Nanobody variants against endoribonuclease YbeY

The target is endoribonuclease YbeY from the Microgenomates group.

Target sequence: MLKLFINTESRYPVTRSLISTAIENTLEERKMKGDIEVSVSIVGDRKMRELNKKYRNIDDTTDVLSFPLEDPSDARPFVDAPDNVMRLGDIVVSYPQAIEEATEENKLVDQKINELVEHGLLHLLGYHHD

Starting nanobody (both chains are numbered sequentially): QVQLQESGGGLVQPGGSLRLSCAASGSDLFIISMGWYRQPPGKQREWVATITVMGRIRYADSVKGRFAISRDNAKNTVYLQMNDLKPEDTAVYYCNARARGSKSWGQGTQVTVSS

Here is the predicted structure of the unmutated complex.
């Protein structure tokens, strides 16, 4: 079962059901089973630049970052609580970057946000360039 | 590598309060998650509370409403405010942190609640 937390501001409207469906489809495609928790935060470029500088040492905004709580290459994954919930981590999306990219690609902003969430989720699952 | 240093433990009467601190230091200081665990005498280490870089907080049921975890990202420090302490809260309290590619534990701080 998916436990999805979405943190956003009123100026950054998102559609929870679309984000939830995108995450569930990605988890099903990757054959993930059990109780899974994912957090999605929708932020502005000021916050994203702050995170990107601290996390990647790049003083610039970006469209998506992810902060995994689990390392799939780790034989002994980090577990916060003695339960069977797999807590993948945080996906952070810049709303202004999503608007800019949606405009450039002639897409709805909700469609772009779902693409960025899926990209961030794949990174949390370990599908990234090493 | 992240090094963790706990402080703030001590002896307190039931109903009292303590504030634990855990300062992180090291060469790669982006802490994705920090938390507290405790090991009561003669028992296994048990989870107490966790806070993530984006502010998501979780507590063990046994401490909800009495303990509050918080994080000062500028100081790379996590705190555990422990209120309404009970004898069963007696334990060595360990700080834990997850950074990129590593997990770290502190050496622990003793909390003793004695009537």
């Amino acid at each position: 079962m998916l436990k999805l937390f979405i943190n956003t501001e009123s100026r950054y409207p998102v559609t929870r059901s679309l984000i939830s469906t995108a995450i569930e489809n990605t988890l099903e495609e990757r054959k993930m089973k059990g109780d899974i928790e994912v957090s999605v935060s929708i932020v502005g470029d000021r916050k994203m630049r702050e995170l990107n500088k601290k996390y990647r040492n790049i003083d610039d905004t970006t469209d998506v970052l992810s902060f995994p709580l689990e390392d799939p290459s780790d034989a002994r994954p980090f577990v916060d609580a003695p339960d069977n919930v797999m807590r993948l981590g945080d996906i952070v999306v810049s709303y202004p970057q999503a608007i800019e990219e949606a405009t450039e690609e002639n897409k709805l902003v909700d469609q772009k946000i779902n693409e960025l969430v899926e990209h961030g989720l794949l990174h949390l699952l370990g599908y990234h360039h090493d | 590598q992240v090094q963790l240093q706990e402080s703030g433990g001590g002896l307190v009467q039931p109903g009292g309060s303590l504030r634990l601190s855990c300062a992180a230091s090291g060469s790669d200081l982006f802490i994705i998650s920090m938390g507290w665990y405790r090991q009561p005498p003669g028992k296994q280490r048990e989870w107490v509370a966790t806070i993530t870089v984006m502010g998501r907080i979780r507590y063990a049921d046994s401490v909800k409403g009495r303990f509050a975890i918080s994080r000062d990202n500028a100081k790379n420090t996590v705190y555990l405010q422990m209120n309404d302490l009970k004898p069963e809260d007696t334990a060595v309290y360990y700080c834990n942190a997850r950074a990129r590619g590593s997990k770290s534990w502190g050496q622990g701080t003793q909390v003793t609640v004695s009537s």

All structures and effects described here come from computational prediction, and none has been measured.

1. The first variant makes T50→R in the binder's CDR2, where the threonine only grazes target D80. It is predicted to impair binding greatly, so the starting design remains the reference, the design on which variants are built and against which they are judged. No reliable complex emerges. Arginine could in principle pair with aspartate, but it may be too long for this space.

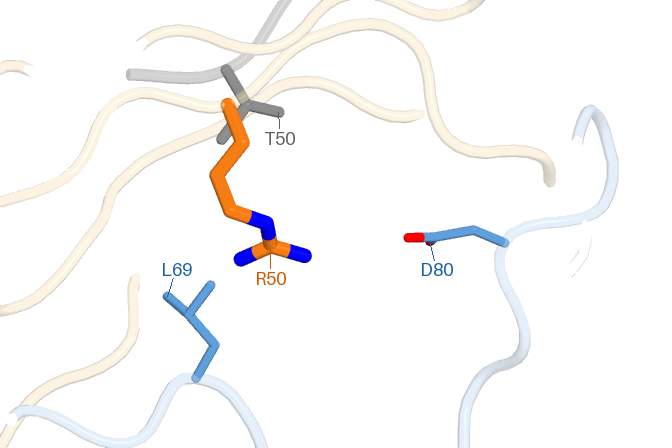
T50→R is shown near target L69 and D80, with the old side chain gray, the new one orange and target residues blue. These views use one predicted model apiece and draw its polar contacts as dashes; the text goes by what most predictions agree on, which may be fewer bonds.

2. R58→Q replaces a CDR2 arginine that forms a salt bridge with target D83 and rests against target R87, despite their like charges. The variant is a far poorer predicted binder, with no dependable placement on the target. Glutamine removes the repulsion but cannot form a salt bridge, which suggests that the arginine's favorable contacts outweigh its cost.

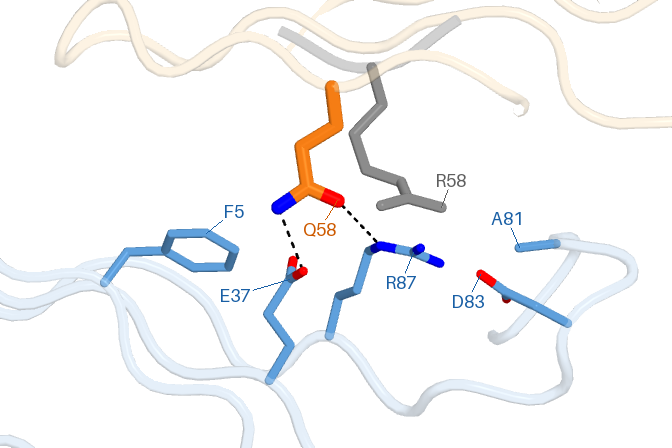
R58→Q is shown with target A81, D83 and R87.

3. F30→L/S33→Y/M54→W alters CDR1 and CDR2. Binder F30 lies against target K54, Y55 and F67, binder S33 brushes target L69, and binder M54 sits among target L51, F67, D90 and V92. Together the substitutions are predicted to impair binding severely. The binding mode becomes uncertain. A rigid tryptophan may not fit where flexible methionine does, though its effect cannot be separated from the others.

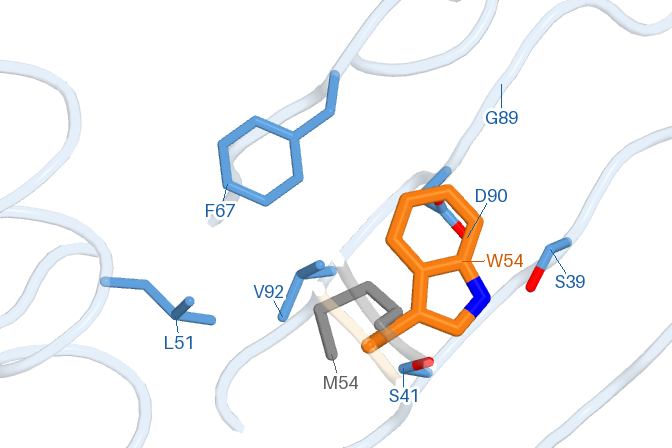
M54→W is shown among target L51, F67, D90 and V92, with the variant laid onto the earlier design's pose.

4. L29→S/M34→T/R98→K changes two CDR1 residues that have no lasting target contact, plus a CDR3 arginine that touches target L69 and hydrogen-bonds to its backbone. This variant is a better predicted binder and becomes the reference. Lysine keeps the positive charge and both interactions with L69, while binder S29 and T34 still do not engage the target. The contacts do not explain the gain, and no single substitution can take the credit.

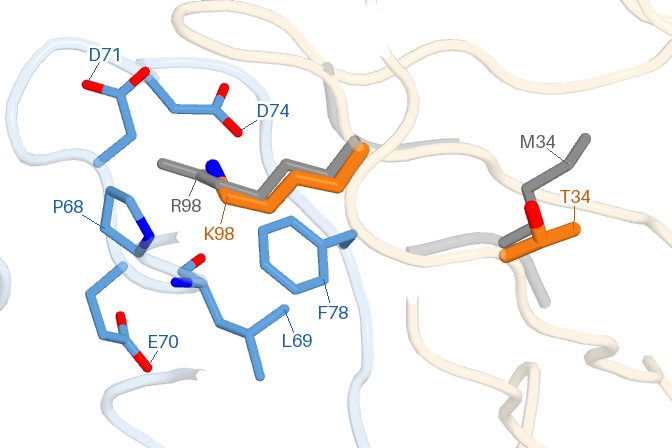
R98→K and M34→T are shown with target P68, L69, E70 and D71.

5. F30→E/R56→T/K98→L spans all three binder loops. F30 touches target K54, Y55 and F67; R56 meets target F5 and pairs with target E37; K98 bonds to the backbone of target L69. The combination is predicted to impair binding. The nanobody shifts: its E30 forms a salt bridge with K54 but lacks the aromatic contacts, T56 disengages, and L98 meets F67. Despite some new contacts elsewhere, binder M54 leaves target L51, D90 and V92. The new charge pair probably cannot repay these losses.

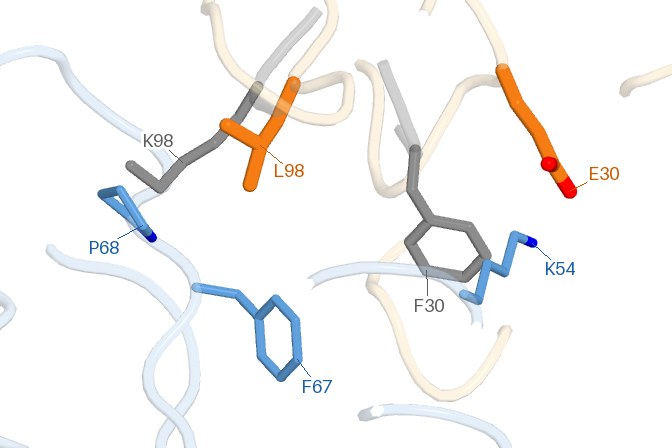
K98→L and F30→E are shown with target K54, F67 and P68, with the old binder laid onto the new pose.

6. I32→N/S33→E/R56→H replaces the CDR1 isoleucine lying on target F67, the serine grazing target L69, and the arginine at target F5 and E37. The result is a poorer predicted binder. Binder N32 keeps F67 and bonds to the backbone of target P68, E33 rests on L69, H56 touches target F5 and S39, and T52 bonds to target D90. However, the E37 salt bridge and binder K98's backbone bond disappear, and these may be worth more than the additions.

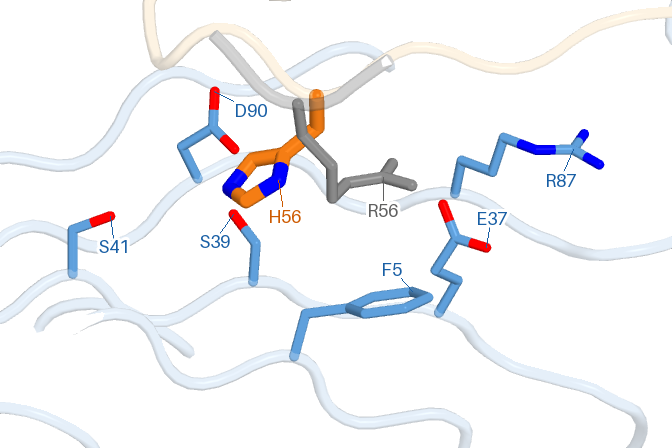
R56→H is shown with target F5, E37 and S39.

7. I32→F/R100→H/K103→E affects the binder's I32 contact with target F67 and two CDR3 residues: R100 touches target Y55, and K103 pairs with target D74 while lying against target F78. Predicted binding is greatly impaired, and no trustworthy pose is found. A glutamate near D74 would plausibly be repelled, although either new ring could also contribute.

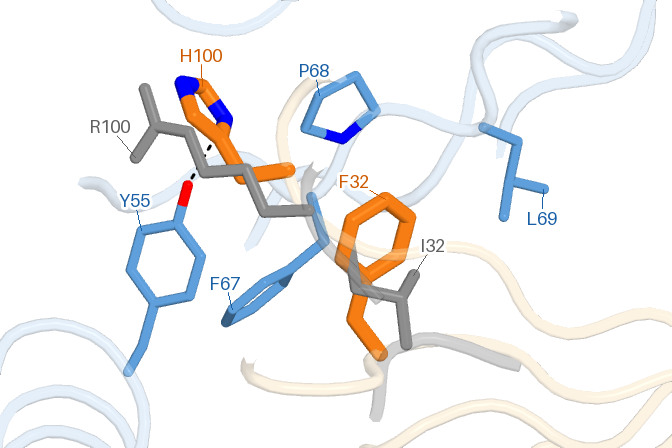
I32→F and R100→H are shown with target Y55, F67, P68 and L69.

8. F30→V/K98→T/S102→T shortens the binder residue touching target K54, Y55 and F67, shortens the lysine bonded to target L69, and changes a CDR3 serine with no persistent contact. This is a much poorer predicted binder than the reference. Its contacts cannot be assigned reliably, but valine and threonine may fall short of the surfaces that F30 and K98 reach.

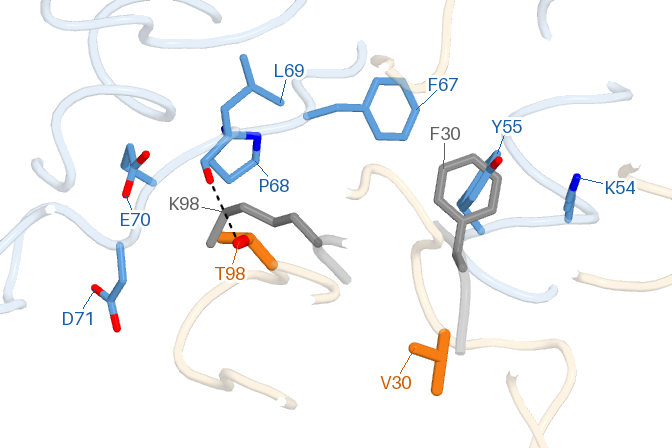
K98→T and F30→V are shown with target K54, Y55, F67 and L69.

9. K98→F alone replaces the CDR3 lysine that touches target L69 and bonds to its backbone. It is predicted to impair binding sharply. The ring settles against target P68, E70 and D71, the nanobody shifts, and binder F30 loses target F67. This acidic target loop likely suits a positive hydrogen-bond donor better than an aromatic group, and the packing gained elsewhere does not appear to compensate.

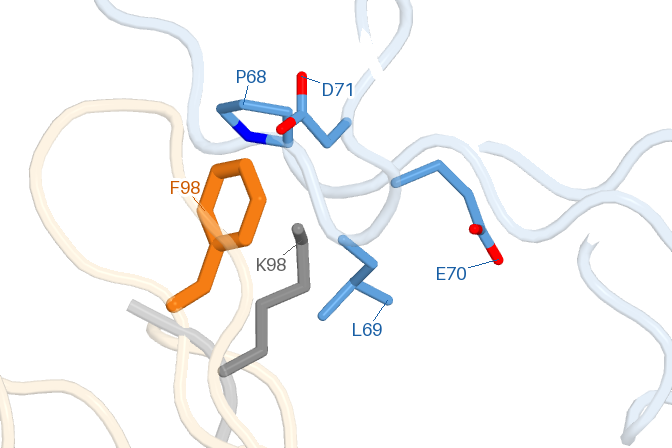
K98→F is shown with target P68, L69, E70 and D71.

10. R56→F puts a ring in place of the CDR2 arginine that touches target F5 and pairs with target E37. The variant is a poorer predicted binder. Phenylalanine contacts target F5 and S39, much as histidine does, but the salt bridge is gone and binder R58 no longer rests on target R87. Every replacement so far at position 56 loses E37, which suggests that packing on these strands does not make up for the charge pair.

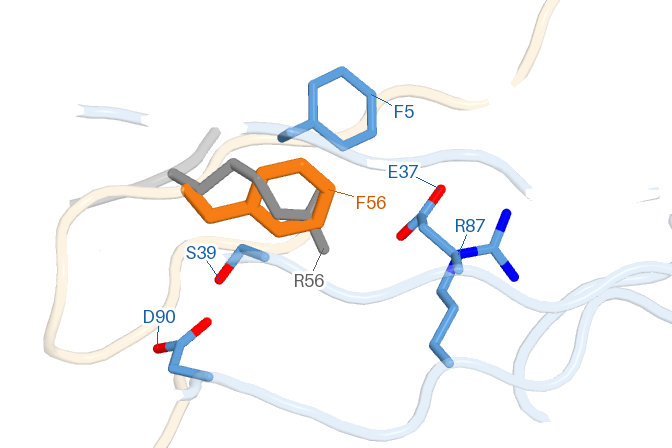
R56→F is shown with target F5, E37, S39 and R87.

11. A99→L enlarges a CDR3 residue that has no consistent target contact. Predicted binding is essentially unchanged, and the reference keeps its alanine. Leucine does not engage the target either, so its extra hydrophobic surface presumably goes unused.

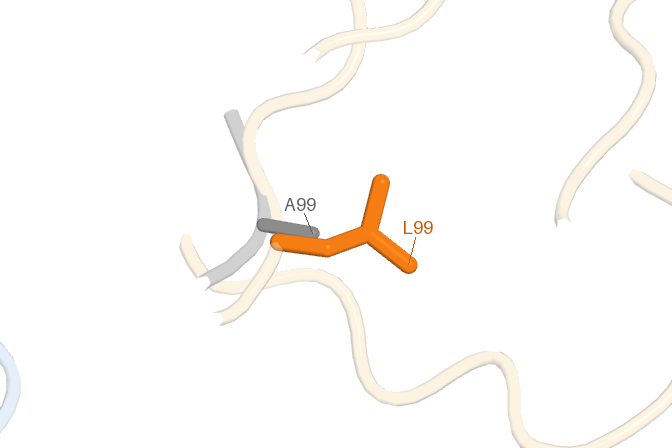
A99→L is shown with no target residue close enough to be drawn.

12. V53→T changes a CDR2 valine that sits against target F67. The substitution is predicted to impair binding greatly. Threonine has nearly the same shape and still touches F67, so the contacts alone do not account for the drop. One possibility is that its hydroxyl gives up water beside the aromatic ring without finding a hydrogen-bond partner.

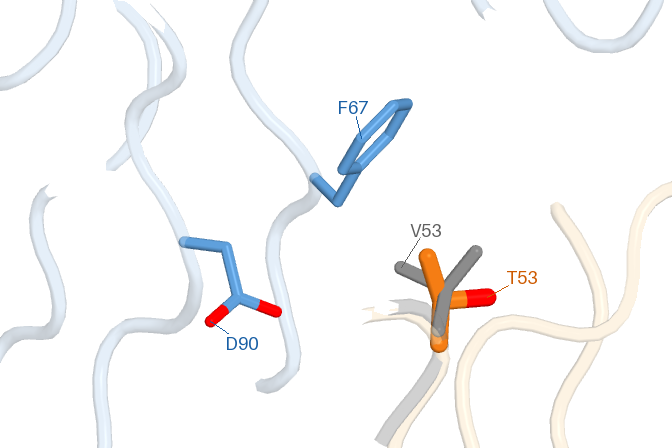
V53→T is shown with target F67 and D90.

13. F30→M/V53→Y/K103→I replaces two binder residues on target F67, with F30 also touching target K54 and Y55, and the lysine at target D74 and F78. A far poorer predicted binder results, with no well-defined complex. Tyrosine may crowd F67, methionine lacks the flat ring of F30, and isoleucine cannot pair with D74. Any of these could be responsible.

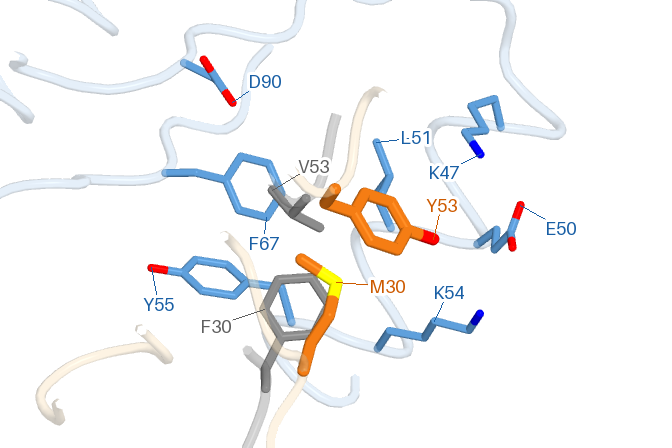
F30→M and V53→Y are shown with target L51, K54, Y55, F67 and D90.

14. I32→D puts a negative charge where the CDR1 isoleucine touches target F67. This is predicted to impair binding severely, and the nanobody cannot be placed with confidence. Burying a carboxylate against a hydrophobic ring is generally costly, which is the likely reason here.

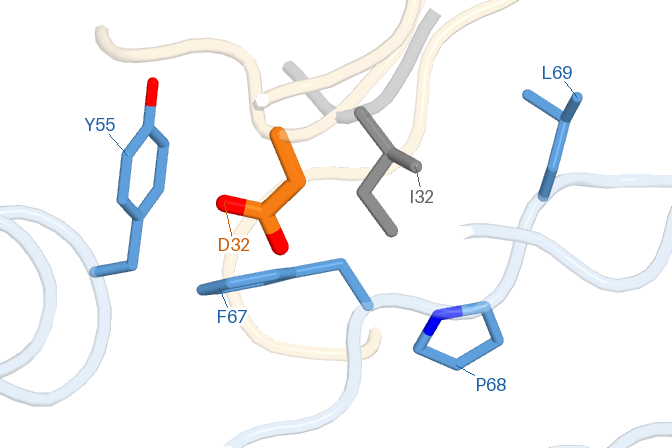
I32→D is shown with target Y55, F67, P68 and L69.

15. V53→H again replaces the CDR2 valine beside target F67. The variant is a much poorer predicted binder and has no reliable pose. Histidine is both larger and more polar than valine. Taken with the threonine and tyrosine variants, this suggests that the position suits a compact, nonpolar side chain.

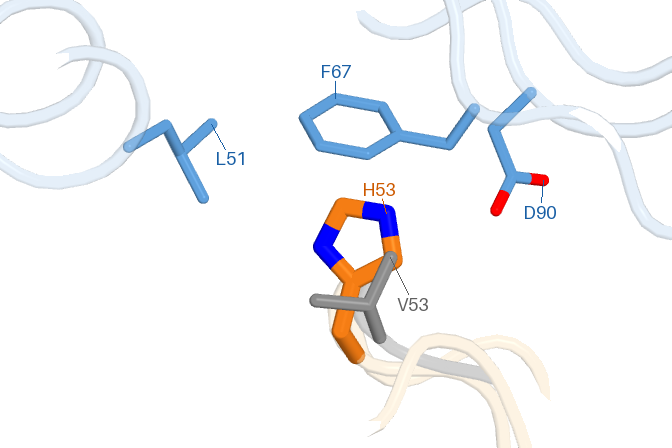
V53→H is shown with target L51, F67 and D90.

16. K103→R exchanges the CDR3 lysine that pairs with target D74 and touches target F78. It is predicted to improve binding, and the variant becomes the reference. Arginine keeps F78 and trades the D74 salt bridge for a hydrogen bond to the backbone of target L69. Binder K98 gives up its own bond there and pairs with target D71, while binder N96 gains contact with F78. The longer arginine seems to take over the backbone site, freeing K98 for a nearby acid.

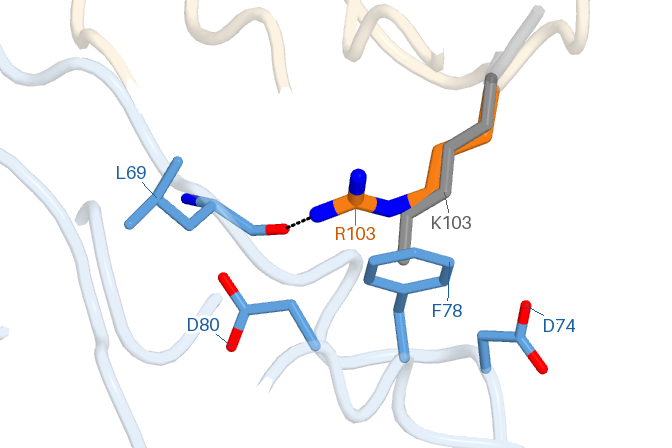
K103→R is shown with target L69, D74, F78 and D80.

17. M54→I/R100→D/R103→V replaces the binder methionine among target L51, D90 and V92, the arginine bonded to the backbone of target Y55, and the arginine at target L69 and F78. The set is predicted to impair binding greatly and is not kept. No dependable complex is obtained. Neither new CDR3 side chain can donate the arginines' hydrogen bonds, and branched isoleucine may fit less well than methionine, but the separate effects are unknown.

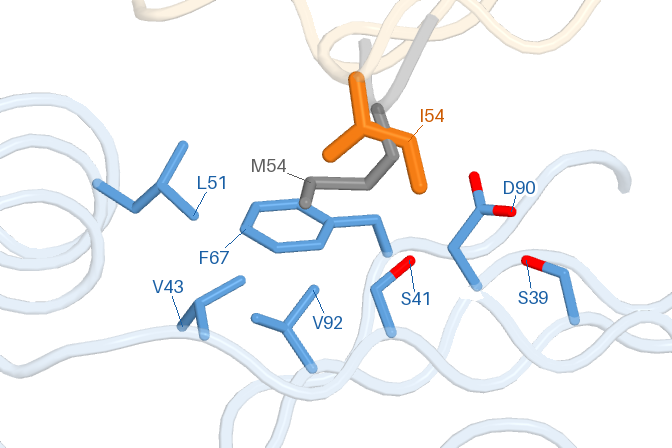
M54→I is shown with target L51, F67, D90 and V92.

The best design overall is variant 16, which carries L29→S/M34→T/R98→K/K103→R and is a far better predicted binder than the starting nanobody.

Final sequence: QVQLQESGGGLVQPGGSLRLSCAASGSDSFIISTGWYRQPPGKQREWVATITVMGRIRYADSVKGRFAISRDNAKNTVYLQMNDLKPEDTAVYYCNAKARGSRSWGQGTQVTVSS

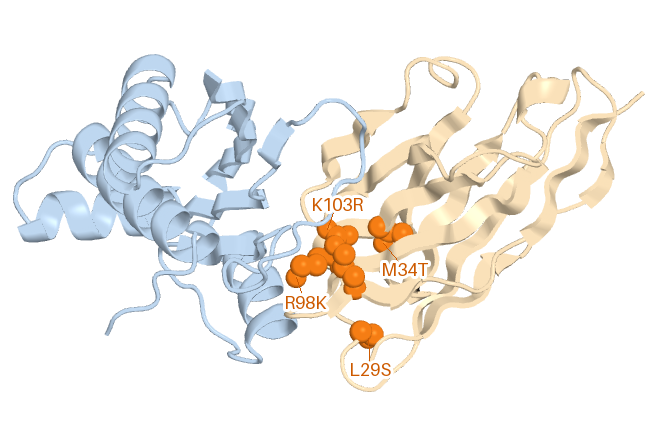
The whole final complex is shown with the target pale blue, the binder pale orange and the side chains that differ from the start as orange spheres.

The predictions favor a hydrophobic center, with binder F30, I32 and V53 around target F67 and binder M54 against target L51 and V92. Single substitutions support nonpolar side chains at 32 and 53, whereas F30 and M54 are only changed in combinations. Framework aromatics Y37, W47 and W105 add packing along the target loop from F78 to A81.

Around this center, the predictions favor long, positive binder side chains: R56 for target E37, R58 for target D80 (D83 in the starting design), K98 for target D71, and R100 and R103 for the backbones of target Y55 and L69. Binder T50, which finally hydrogen-bonds to D80, is favored over a bulky arginine. The predictions argue against polar residues at 53, an acid at 32, a neutral glutamine at 58, and trading the charge at 56 or 98 for an aromatic ring, even when that ring makes new contacts.